# Matching a minibinder to a DUF1795 protein surface

The target, a DUF1795 domain-containing protein from Pseudomonadota, posed a problem of mixed chemistry. Across its strands and helices, hydrophobic side chains lay among acidic and basic ones. A binder had to cover the greasy patches while compensating polar groups for the water they lost. None of these binders was made or assayed, so all structures and binding effects are predictions.

Target sequence: MRKLLASLLSVFSIGAYAATEIKAPVFSLKLNGDWVAEKSDPDQFSYYSKAIDVGLTTSFVRMNAKPSDTERIANKLKEFRLAGENRAASEFNLRMTIADPIVVPFSKGHQVAYFGHDDHGRQFRYVGLVFPDKTINVYAESKTRSQGELEKIFNDLLKGLSFQ

Starting binder, 80 residues: MSTLKVIKAEIIKSEDQRRFEMDLETEDGEIIHASGRYSNKSYSGLSFNAYKEDSDEALTSEQLIEVFKAAEDLIENYDE

Each variant applied one or two swaps to the incumbent, the best design up to that point.

## The binder's helix and strands

The variant N49T + E72K was a better predicted binder than the starting design. On the binder's helix, E72 had formed a salt bridge with target K76 but sat near the like charge of target E79. K72 instead lay against target E79 and A83, plausibly easing repulsion. On the fourth strand, N49 had only grazed the target, whereas T49 rested against target D43 and Q44 and hydrogen-bonded to the backbone of target F60. Neither swap could be credited alone, and both were carried forward.

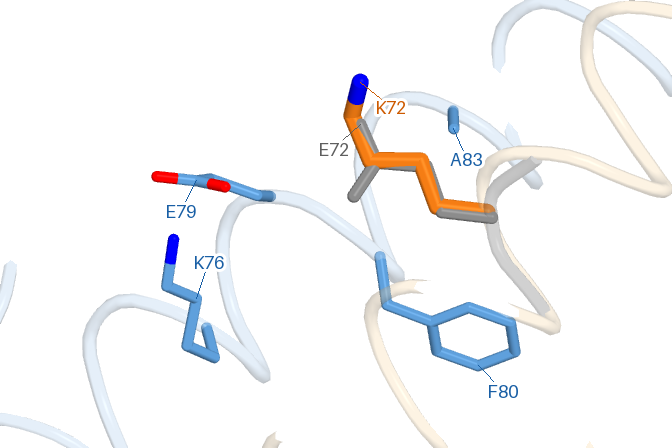
Binder swap E72K near target K76, E79, F80 and A83, with the old side chain gray, the new one orange and target residues blue. These views use one predicted model apiece and draw its polar contacts as dashes; the description keeps to bonds found in a majority of the models.

R19Y + A50R gave a poorer predicted binder and was discarded. On the second strand, Y19 traded arginine's marginal contact with target D41 for a hydrogen bond to target K39. On the fourth, R50 found no stable partner where alanine had brushed target V61. The binder shifted, and its Y43 lost contact with target Y48 and a hydrogen bond to target D53, which may have outweighed the gains.

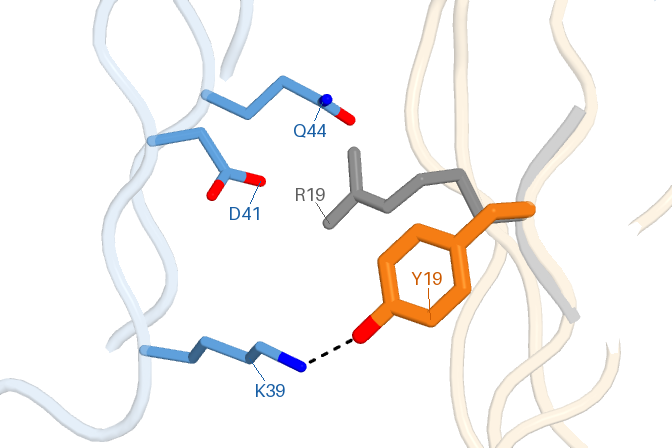
Binder swap R19Y near target K39, D41 and Q44.

## The binder's loops

With L59F, the design was a poorer predicted binder, so leucine stayed. This loop position kept its backbone hydrogen bonds to target R62 and N64, and the ring added contact with target V61 and M63. However, hydrogen bonds from binder S35 to target Q44 and from binder T49 to target F60 disappeared. Accommodating the ring may have disturbed the binder's strands.

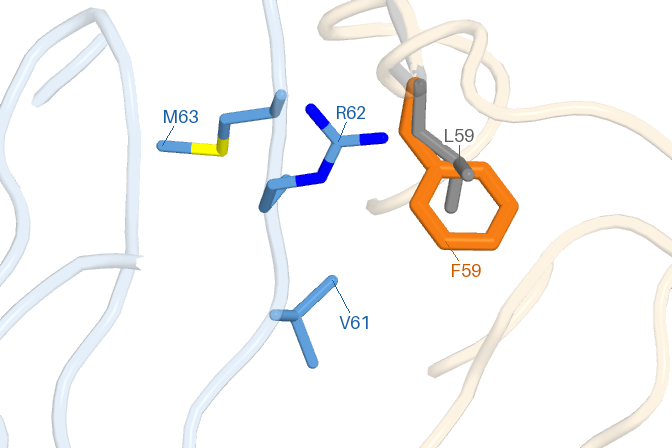
Binder swap L59F beside target V61, R62 and M63.

N40K produced a better predicted binder. The loop asparagine had touched only target F92. Lysine stretched along target A88, F92, L94 and R122, forming a salt bridge with target E85 and hydrogen bonds with target Y139 and, through backbone, R122. Its hydrocarbon stem and charged tip apparently suited this mixed pocket despite the positive charge of target R122. The incumbent now carried N40K + N49T + E72K.

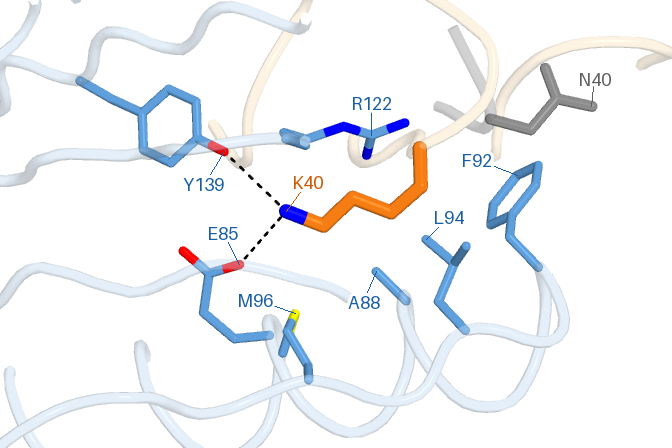
Binder swap N40K among target E85, A88, F92, L94, R122 and Y139.

G45I was a comparable predicted binder and was not adopted. The loop glycine's backbone hydrogen bond to target T57 gave way to one with target R81, and isoleucine nestled against target F80 and R81. Meanwhile binder R18 lost its hold on target E91 and F92, possibly cancelling the benefit.

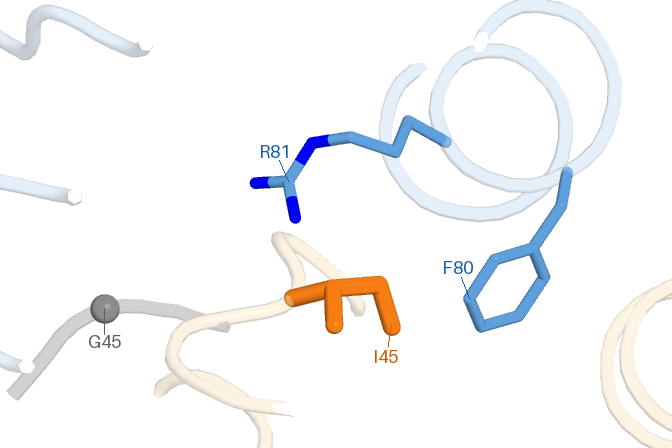
Binder swap G45I near target F80 and R81, with the old binder laid onto the new pose.

## Around target F80

Predicted binding was essentially unchanged by F20Y, and the incumbent stood. Either ring on the binder's second strand leaned against target F80. The added hydroxyl gained no partner, suggesting that the ring supplied the useful contact.

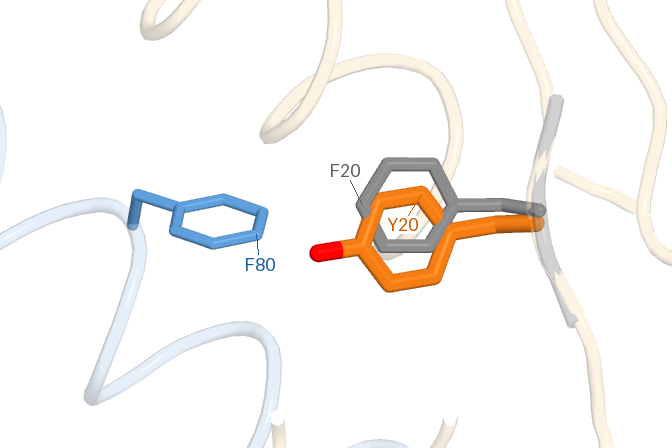
Binder swap F20Y beside target F80.

K72D made a far poorer predicted binder and was rejected. Lysine had reached from the helix to target E79 and A83, while the short aspartate met only target F80. Binder K40 also lost its salt bridge to target E85. Together with the earlier glutamate at this position, the result suggested that negative charge was unwelcome near target E79.

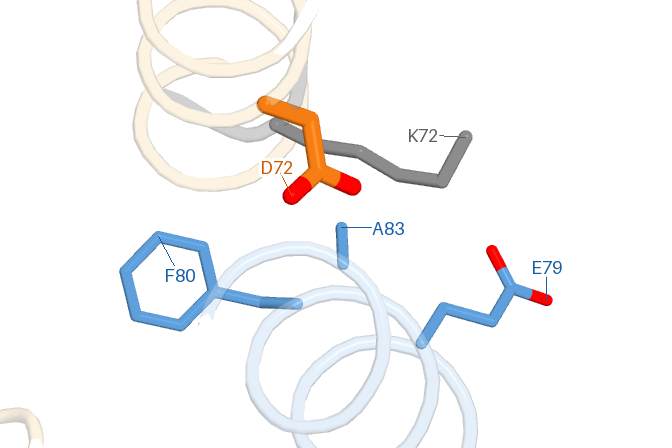
Binder swap K72D near target E79, F80 and A83.

## The target's sheet and neighboring helix

S47D was a poorer predicted binder, so serine remained. On the fourth strand, it had hydrogen-bonded to target Q44. Aspartate touched target Q44 and T57 without that bond, and binder R37 lost its salt bridge to target D41. A small hydroxyl probably fitted this polar network better than a carboxylate, which is costly to remove from water.

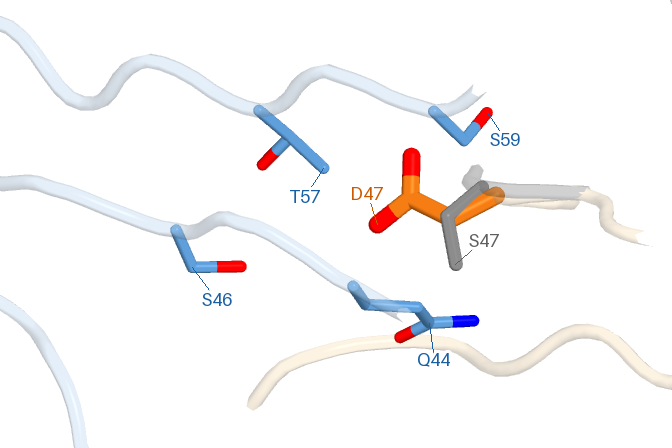
Binder swap S47D near target Q44, S46, T57 and S59.

The pair A58L + F68Y yielded a similar predicted binder and was set aside. In its loop, L58 added target N64 to alanine's contacts with target R62 and M63. On the helix, Y68 covered target K76, L77 and F80 just as phenylalanine had. Gains and losses elsewhere appeared to balance.

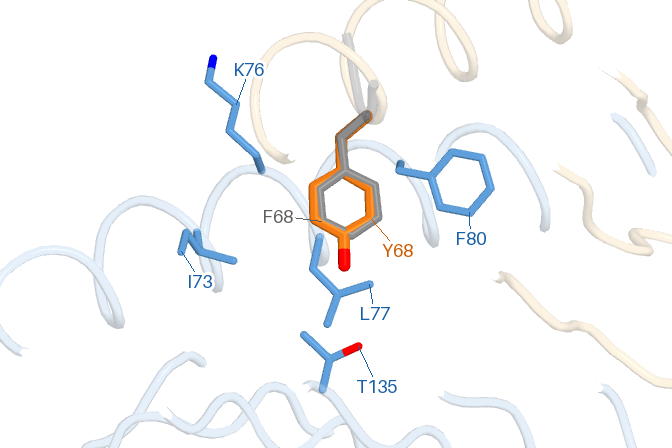
Binder swap F68Y among target I73, K76, L77, F80 and T135.

S42G + S47N proved a poorer predicted binder and was dropped. Binder loop position 42 stayed at the fringe of target E141. N47 lost serine's hydrogen bond to target Q44 and made one to target S59, while binder K40 lost its salt bridge. Both replacements of S47 had thus removed the same bond, although glycine's flexibility might also have contributed here.

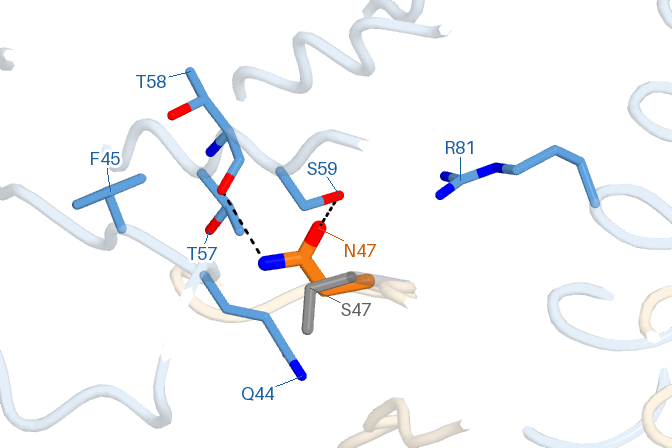
Binder swap S47N near target Q44, T57 and S59.

## The binder's loops and third strand

D16N left an equivalent predicted binder and was not retained. Both aspartate and asparagine merely skimmed target F92 from this loop, so the charge probably mattered little.

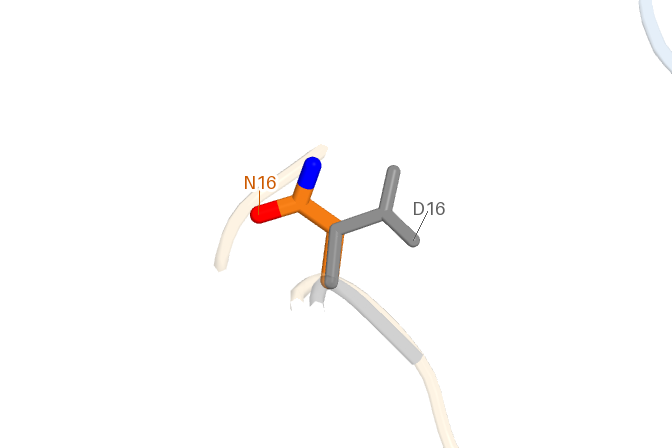
Binder swap D16N, with no target residue close enough to be drawn.

As a predicted binder, S44K + K69E was about level with the incumbent, which stayed. Loop residue S44 had made only glancing contacts, and helix residue K69 had no persistent partner. K44 formed a salt bridge with target E38, and E69 with target K76. Such pairs may barely repay the hydration and side-chain freedom they cost.

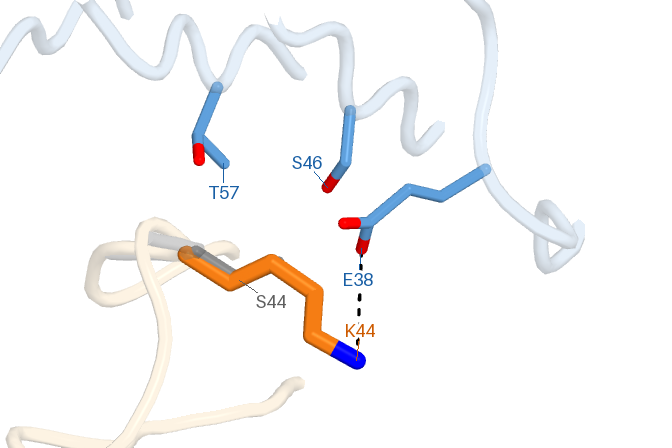
Binder swap S44K near target E38, S46 and T57.

Y38R + G45S resulted in a poorer predicted binder and was discarded. On the third strand, Y38 had spanned target R87, A88, E91 and F92, hydrogen-bonding to the glutamate. Arginine retained only target A88. S45 touched target Y139 but lacked glycine's backbone bond to target T57. Losing the aromatic ring was a plausible cause, though neither swap was examined alone.

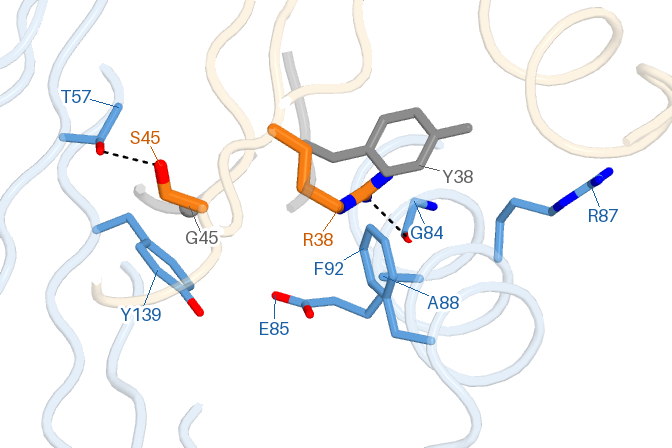
Binder swaps Y38R + G45S near target T57, R87, A88, F92 and Y139.

Y43E + A50M was a poorer predicted binder, and neither swap was kept. Loop residue Y43 had covered target Y48, D53, G55, S142 and K143, hydrogen-bonding to the aspartate. E43 made a backbone bond to target E141 but sat beside the like charge of target E38. M50 engaged target V61 more fully than alanine had, apparently too little to compensate.

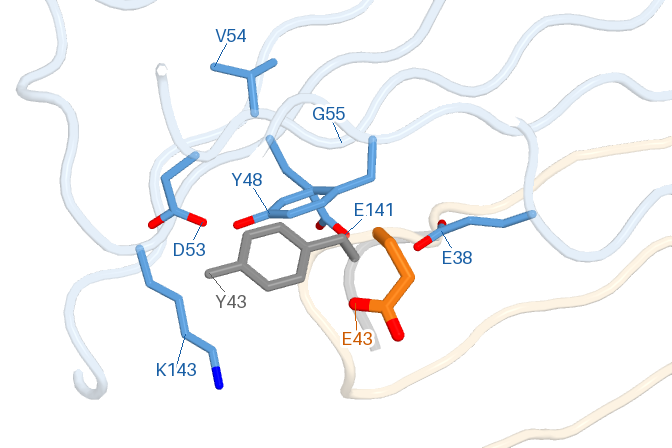
Binder swap Y43E among target E38, Y48, D53, G55, E141 and K143.

R37A gave a poorer predicted binder, leaving the incumbent in place. From the third strand, arginine had formed a salt bridge with target D41 and hydrogen bonds to target S46 and the backbone of target K39. Alanine scarcely reached target D41 and Q44. A methyl group could not replace that polar network, which likely explained the decline.

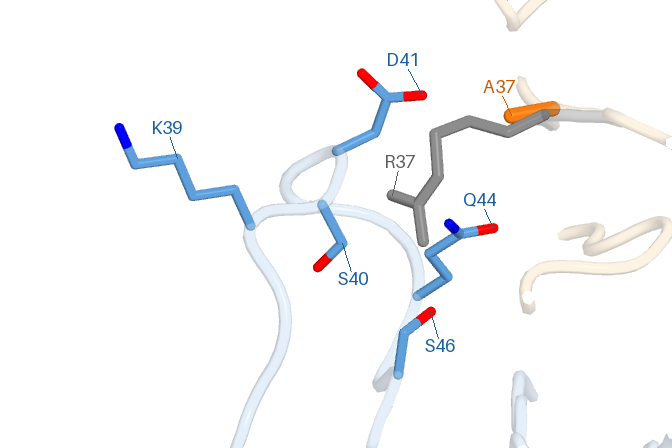
Binder swap R37A near target K39, S40, D41, Q44 and S46.

## The whole interface

The best design overall carried N40K + N49T + E72K. It was a far better predicted binder than the start, with a confidently modelled interface.

Final sequence: MSTLKVIKAEIIKSEDQRRFEMDLETEDGEIIHASGRYSKKSYSGLSFTAYKEDSDEALTSEQLIEVFKAAKDLIENYDE

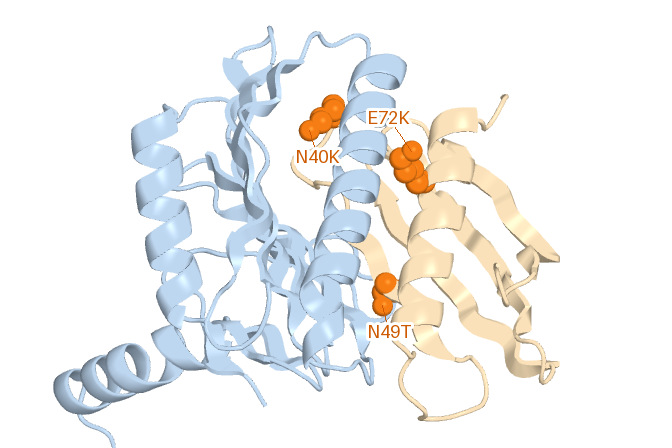
The final complex, with the target pale blue, the binder pale orange and side chains that differ from the start as orange spheres.

The predictions favored long, positive binder side chains beside target acids: K40 at E85, K72 at E79 and R37 at D41. They also favored aromatic cover, with binder Y38 against target F92 and binder Y43 against target Y48, although both were replaced only in paired swaps. Binder positions 20 and 68 accepted either phenylalanine or tyrosine against target F80. Near target Q44, the preferred design used the small hydroxyl side chains of S47 and T49, the latter never assessed alone.

The predictions argued most strongly against aspartate at binder position 72, and also against aspartate at 47, phenylalanine at 59 and trimming R37 to alanine. Extra bulk or new salt bridges did not reliably improve predicted binding. The favored binder matched local charge while preserving its aromatic contacts and its hydrogen bonds along the target's sheet.